# Reading a nanobody interface on a bacterial nucleotidyltransferase

The surface this nanobody covers on its target, a bacterial nucleotidyltransferase, has three parts: an N-terminal stretch leading into a helix, a loop with aromatic and charged side chains, and a lysine-rich helix and strand. Every structure and every effect on binding described here comes from computation, not experiment.

Target sequence: MGNKTSIDIELLKQFCQKYHIRKISIFGSYLTDKYDESKSDIDLLAEFDKEHVPDLFSFSGMELELSESLGHKIDLRTAGDLSRFFRDDVLKKAKVIYEQ

Starting nanobody: QVQLVESGGGLVQAGGTLKLSCAASGSLTGILIMAWYRQAPGKQRELVASIDNEGITDYADSVKGRFTISKDNAENTLYLRMNSLKPEDTAVYYCKAIQLGRTSLSLYWGQGTQVTVSS

Here is the predicted structure of the unmutated complex.
Amino acid sequence: MGNKTSIDIELLKQFCQKYHIRKISIFGSYLTDKYDESKSDIDLLAEFDKEHVPDLFSFSGMELELSESLGHKIDLRTAGDLSRFFRDDVLKKAKVIYEQ
Amino acid sequence: QVQLVESGGGLVQAGGTLKLSCAASGSLTGILIMAWYRQAPGKQRELVASIDNEGITDYADSVKGRFTISKDNAENTLYLRMNSLKPEDTAVYYCKAIQLGRTSLSLYWGQGTQVTVSS
Repeated sequence: MGNKTSIDIELLKQFCQKYHIRKISIFGSYLTDKYDESKSDIDLLAEFDKEHVPDLFSFSGMELELSESLGHKIDLRTAGDLSRFFRDDVLKKAKVIYEQ
Repeated sequence: QVQLVESGGGLVQAGGTLKLSCAASGSLTGILIMAWYRQAPGKQRELVASIDNEGITDYADSVKGRFTISKDNAENTLYLRMNSLKPEDTAVYYCKAIQLGRTSLSLYWGQGTQVTVSS
């Protein structure tokens, strides 16, 4: 159908297994906010195993790798990256797409 | 695959009411959220209202208190009841669904229905 956009869940699962992401959810504008086709960012919320939390450099590399793998611009976040003011609302509304 | 077909648009005078429908068909397992968006001429498409698979609703500030989103799961139809319509509500209204399937997370759009509110 002509009005469809898709993310490959198998690639996402492989990515999560590789980097020890326990749970990944979709949130933000992809779910509820403005859609701008020229800026098709997909907001993903990752929860890592406590023993595998990456540093900032590694995390930026993961975001780029995931974007290239999925063919979409990914904005990868953790709960700690979210504004304290918006964090609870985002966590409540985010939808889990993969969980180990 | 999910197909979404909007209906119920039309010409209405300011202060009036319309009820939009979005009939969903196809393979409907795994729908996480459905929403109404609108796009006025020369503007970006914007969220109007959403309802998720737990029944949680959200509304744009500009329509809160005037518009109501609801879903009939037996008929697989999403509704938008629009009260106290204003000329600035004039737009093409689109239905969106997000579906988590076995191998993909997919976003579907309908083709839209025109709402025109005259002064």

Residues are numbered sequentially along each chain, without an antibody numbering scheme. All swaps are in the binder. Each design is compared with the reference, the best design up to that point, which is initially the starting nanobody.

## 1. Position 106

What does S to T at position 106, in CDR3, do? The design ranks about the same, and the reference stays. Threonine keeps serine's hydroxyl and its hydrogen bond to target S6. It also rests against target K4, and the binder's framework gains contacts with target T32 and Y35, but these additions bring no clear benefit.

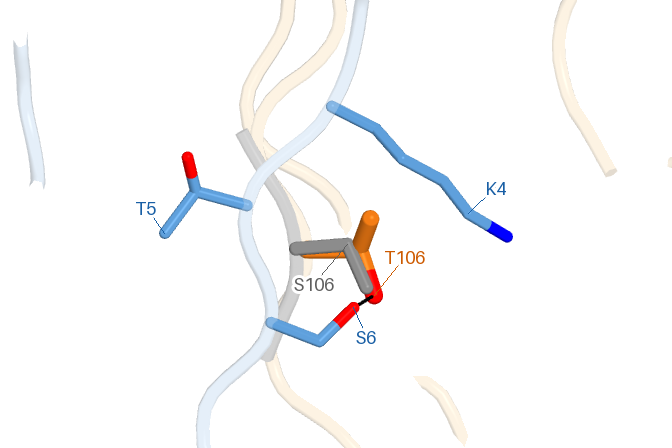
S to T at position 106 beside target K4, T5 and S6, with the old side chain gray, the new one orange and target residues blue. The close-ups each come from a single predicted structure, whose polar contacts are dashed; only those that persist from model to model count as bonds in the text.

## 2. Positions 100 and 107

How does CDR3 take L to Y at position 100 together with L to A at position 107? Computed binding goes down sharply, and both swaps are dropped. In the reference, L100 lies against target I9 and I97, while L107 touches target Y30 and pairs its backbone with target T5. The new design has no reliable modelled placement. Tyrosine may crowd the isoleucines, or alanine may give too little support; this pair cannot tell us which.

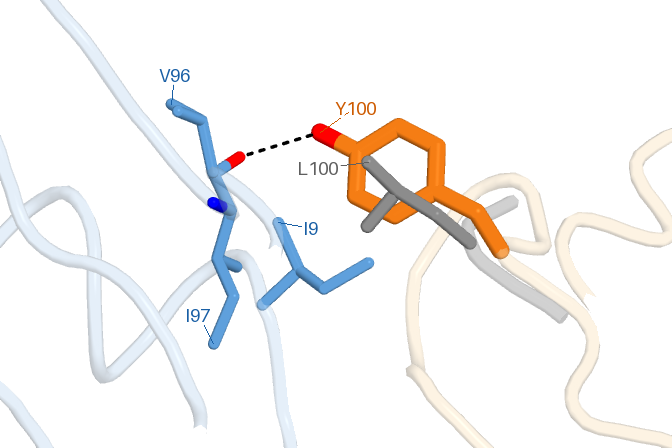
L to Y at position 100, with target I9, V96 and I97.

## 3. Position 98

What follows from I to V at position 98, in CDR3? The design ranks better and becomes the reference. Valine is one carbon smaller but still meets target Y30 and L31. Nearby, binder L105 now reaches target I26, and the backbones of binder L105 and L107 hydrogen-bond to target Y30. The smaller side chain plausibly lets the loop settle closer.

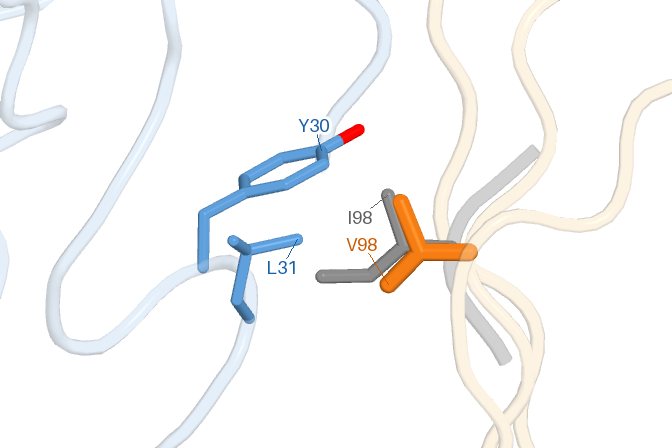
I to V at position 98, with target Y30 and L31.

## 4. Position 58

How does D to L at position 58, in CDR2, fare? Computed binding goes down, so aspartate stays. It forms a salt bridge with target K93, which uncharged leucine cannot do. Leucine leans on target T32 instead, apparently a poor exchange for the charge pair.

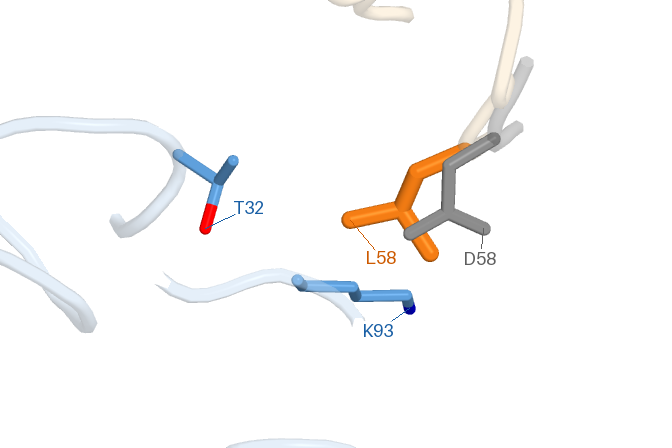
D to L at position 58, with target T32 and K93.

## 5. Position 106

Where does S to Y at position 106 leave the design? It ranks worse and is set aside. The ring lies against target K4 and S6, but the hydrogen bond to S6 disappears, as does the one from binder L107's backbone to target Y30. Since threonine is tolerated, the position seems to suit a hydroxyl held close to the main chain.

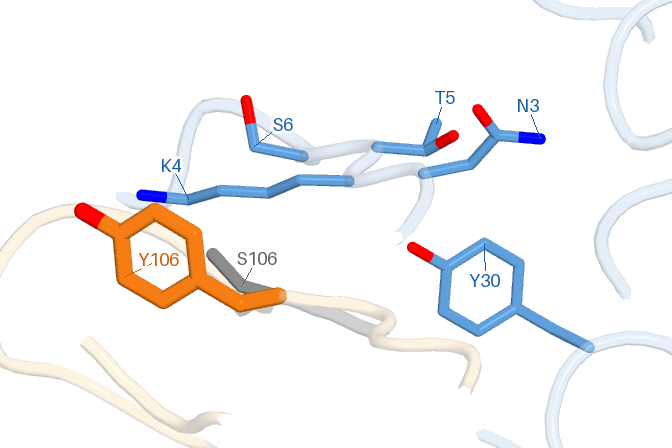
S to Y at position 106, with target N3, K4, T5, S6 and Y30.

## 6. Positions 100 and 105

What comes of L to H at position 100 plus L to Y at position 105, both in CDR3? The design ranks far worse, and both leucines stay. L100 covers target I9 and I97, and L105 nestles among target I7, I9, I26, Y30 and I97. With the swaps, the complex cannot be modelled with confidence. Rigid, more polar rings probably fit this greasy patch poorly, though neither swap can be blamed alone.

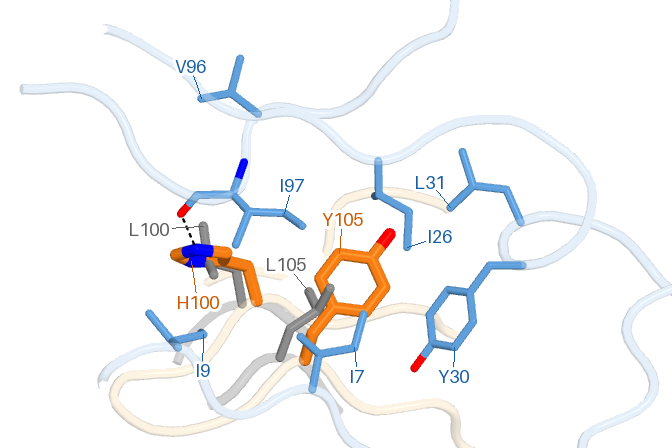
L to Y at position 105 and L to H at position 100, with target I7, I9, I26, Y30, L31, V96 and I97.

## 7. Positions 58 and 104

What happens with D to T at position 58, in CDR2, and S to G at position 104, in CDR3? Computed binding falls steeply, and the reference is unchanged. Threonine only grazes target K93, so the salt bridge is lost, as it is with leucine. Glycine, like serine, merely brushes target I7 and I9, but may loosen the loop. Either swap could contribute.

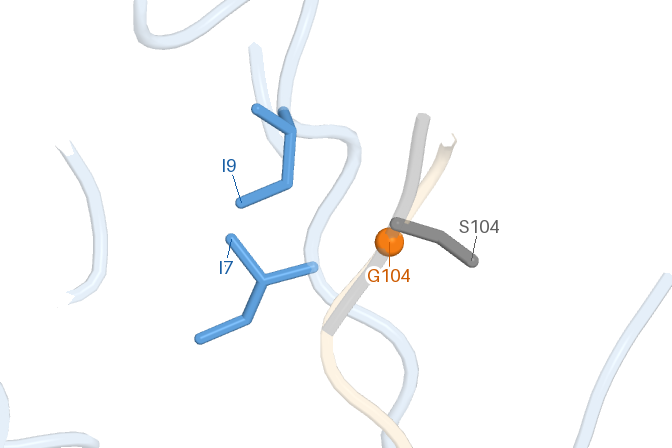
S to G at position 104, with target I7 and I9.

## 8. Position 52

What is the effect of D to R at position 52, in CDR2? The design ranks far worse and is discarded. D52 sits against target K95 and forms a salt bridge with it; with arginine, no dependable binding arrangement emerges. A long, positive side chain facing target K92, K93 and K95 probably brings both repulsion and crowding.

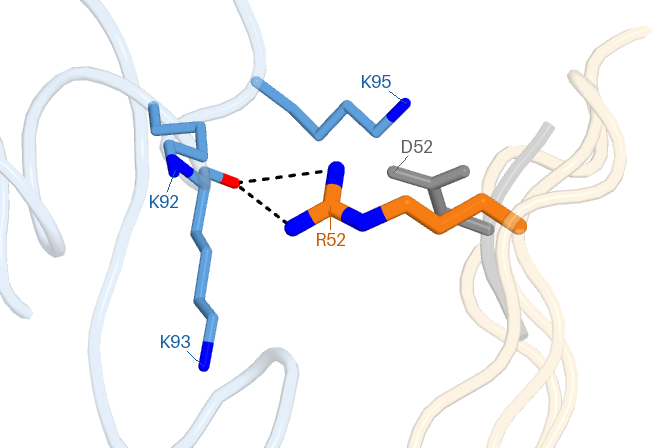
D to R at position 52, with target K92, K93 and K95.

## 9. Positions 53 and 107

How do N to D at position 53, in CDR2, and L to P at position 107, in CDR3, fare together? Computed binding goes up, and both enter the reference. At 53, a hydrogen bond to target K95 becomes a salt bridge. Proline, which has no backbone NH, rests against target K4 and T5 and gives up leucine's backbone bonds to target N3, T5 and Y30. Elsewhere, binder Q44 gains contact with target Y35, while binder V98 loses target L31. The added charge, a stiffer loop or both could explain the gain.

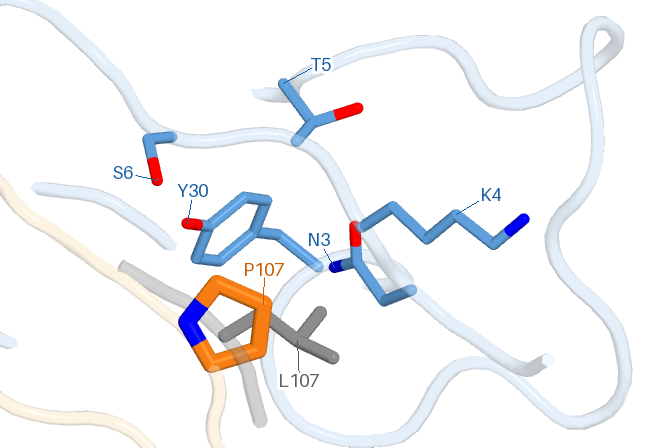
L to P at position 107, with target N3, K4, T5, S6 and Y30.

## 10. Position 105

What does L to A at position 105 do? The design ranks worse, so leucine remains. Alanine keeps the backbone bonds to target I7 and Y30 and still touches I7, but its methyl group cannot reach target I26, Y30 or I97. New framework contacts with target D36 do not make up the difference, suggesting that filling this hydrophobic patch matters.

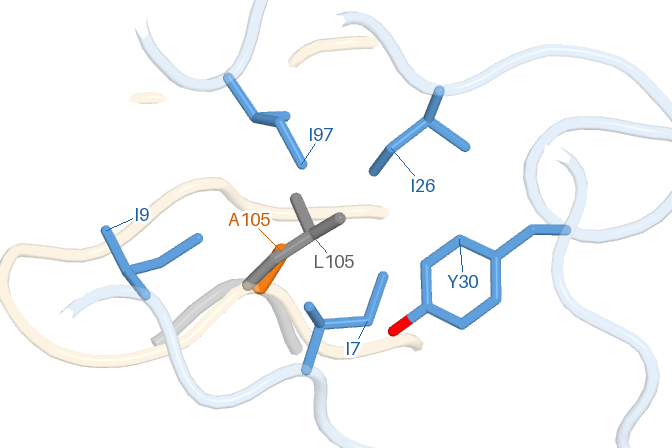
L to A at position 105, with target I7, I9, I26, Y30 and I97.

## 11. Position 104

How does S to R at position 104 change things? Computed binding rises, making this design the reference. Serine hardly reaches target I7 and I9, whereas arginine lies along target S6 and D8 and hydrogen-bonds to the backbone of S6. Its length probably helps, and its charge may suit D8, although no salt bridge appears. Binder I33 also gains contact with target T32, and binder Y37 and R45 with target D36.

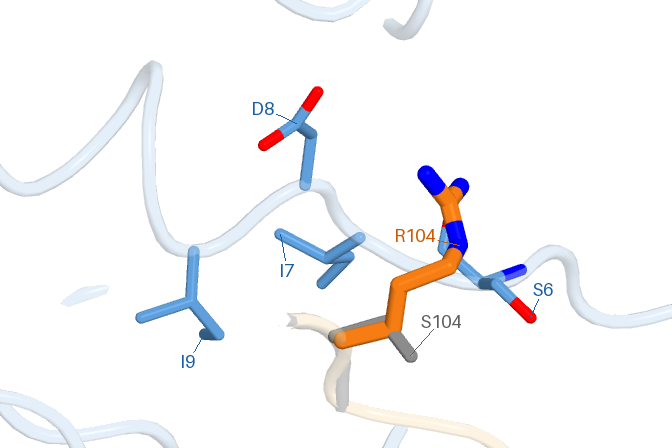
S to R at position 104, with target S6, I7, D8 and I9.

## 12. Position 56

What about I to L at position 56, in CDR2? Computed binding holds about level, and isoleucine is kept. Both isomers lie against target K92. A lysine's flexible hydrocarbon stem can presumably accommodate either branching pattern.

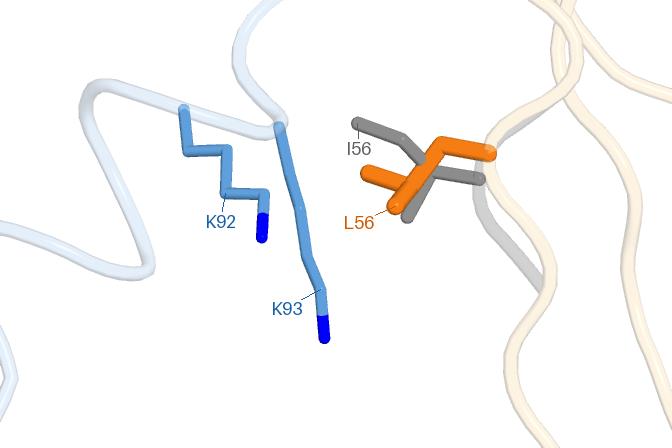
I to L at position 56, with target K92 and K93.

## 13. Position 107

What results from P to A at position 107? The design ranks worse, and proline stays. Alanine loses the contact with target T5, although the backbones at 106 and 107 gain hydrogen bonds to target Y30, and binder R104 gains one to target S6. Proline's fit or rigidity seems worth more than those bonds. This shows its advantage over alanine, but leaves its share of the gain in design 9 unresolved.

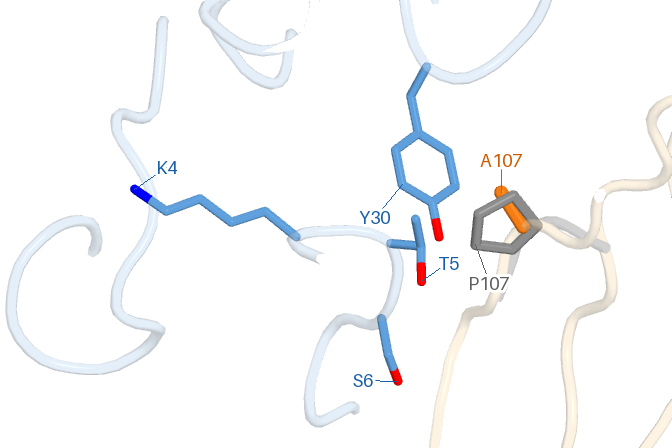
P to A at position 107, with target K4, T5, S6 and Y30.

## 14. Position 98

Where does V to W at position 98 lead? Computed binding drops a long way, and valine is retained. Tryptophan still meets target Y30 and L31 and adds a hydrogen bond to Y30's backbone, while binder T103 gains contact with target E10. However, binder I33 loses target T32, and binder Y37 loses target D33 and D36. The bulky ring probably pries the surfaces apart, consistent with valine also outranking isoleucine.

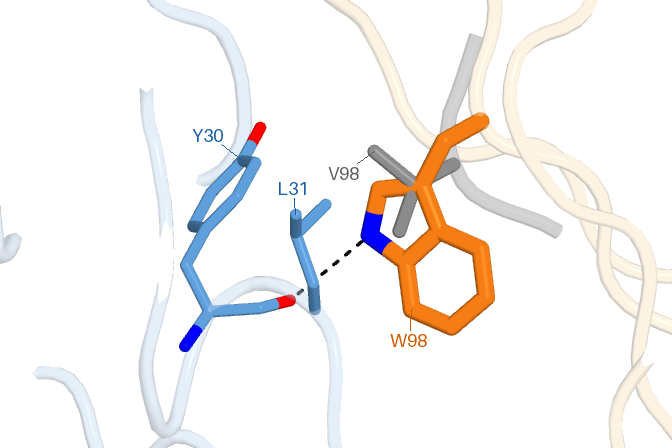
V to W at position 98, with target Y30 and L31.

## 15. Position 32

How does L to E at position 32, in CDR1, turn out? The design ranks worse and is not carried forward. Glutamate touches target K95, as leucine does, but forms no salt bridge, and a new hydrogen bond from binder Q44 to target E37 does not compensate. The position may serve best as nonpolar cover for the lysine's stem.

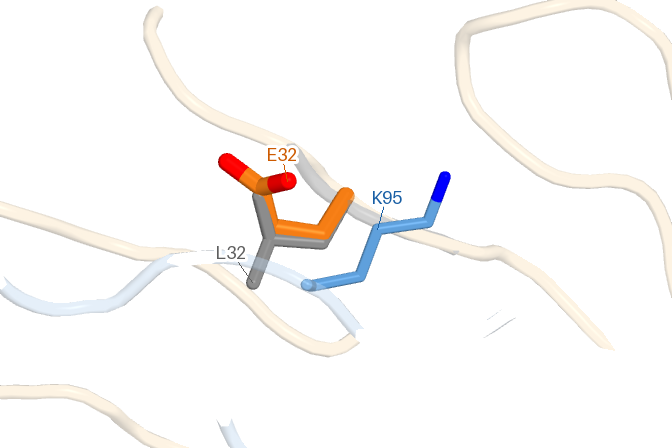
L to E at position 32, with target K95.

## 16. Position 54

What does E to T at position 54, in CDR2, bring? The ranking is essentially unchanged, so the reference stands. Glutamate only skims target K92 and K95, and threonine skims K95. Unlike the aspartates at 52 and 58, this acid has no salt bridge to lose, which may be why its charge is dispensable.

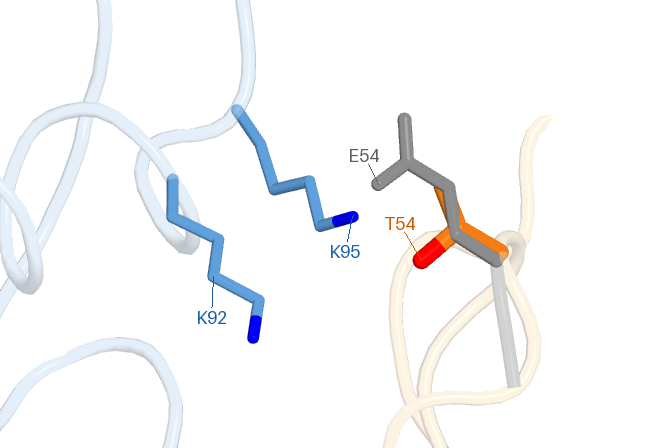
E to T at position 54, with target K92 and K95.

## 17. Positions 28 and 101

What follows from L to V at position 28, in CDR1, with G to T at position 101, in CDR3? Computed binding stays much the same, and neither swap is kept. Position 28 has no lasting contact with the target in either form. G101 has none either, and threonine makes only a glancing approach to target I9. Both positions appear peripheral.

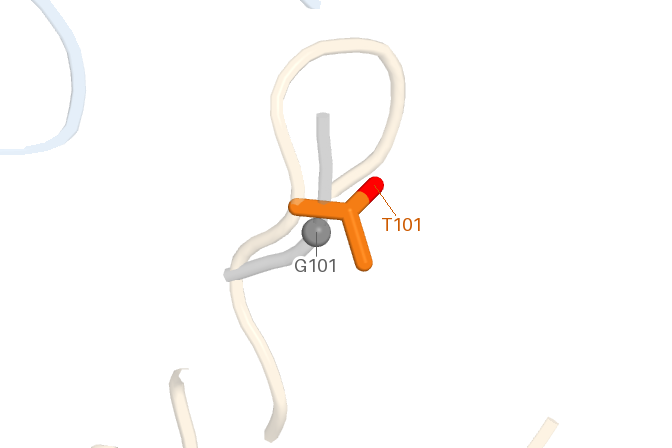
G to T at position 101, with no target residue close enough to be drawn.

## What this target wants from a binder

The best design overall is design 11, which ranks far better than the start and has a confidently predicted interface. It carries I to V at position 98, N to D at position 53, L to P at position 107 and S to R at position 104.

Final nanobody: QVQLVESGGGLVQAGGTLKLSCAASGSLTGILIMAWYRQAPGKQRELVASIDDEGITDYADSVKGRFTISKDNAENTLYLRMNSLKPEDTAVYYCKAVQLGRTRLSPYWGQGTQVTVSS

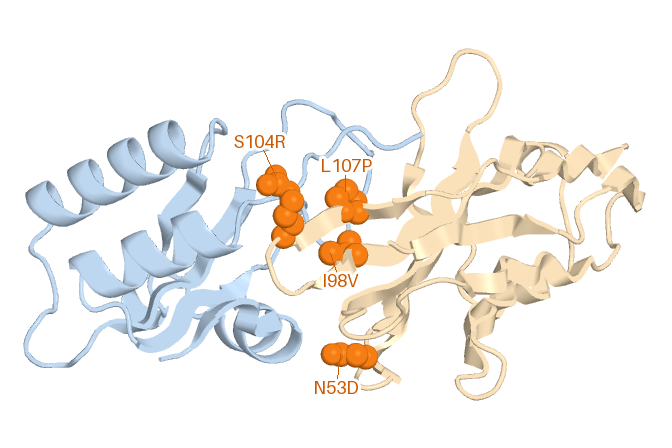
The whole final complex, with the target pale blue, the binder pale orange and the side chains that differ from the start as orange spheres.

In CDR3, the predictions favor L105 filling the patch formed by target I7, I9, I26, Y30 and I97. L100 lies alongside it, though it is only ever swapped in pairs. They also favor compact V98 against target Y30 and L31, long R104 along target S6 and D8, a small hydroxyl side chain at 106, and proline over alanine at 107.

Facing the target's lysines, they favor aspartates at binder positions 52 and 58, probably also at 53, with nonpolar L32 beside target K95. Binder Y37 and Q44 to L47 cover the target loop from T32 to D36, but their preferences remain untested. Positions 28, 54, 56 and 101 tolerate the swaps tried.

The predictions argue against bulky rings at 98 or 106, a shortened side chain at 105, arginine at 52, loss of the charge at 58 and glutamate at 32. Rings at 100 and 105 are suspect too. Across this surface, they favor side chains whose size and charge fit their place, even over ones that add hydrogen bonds.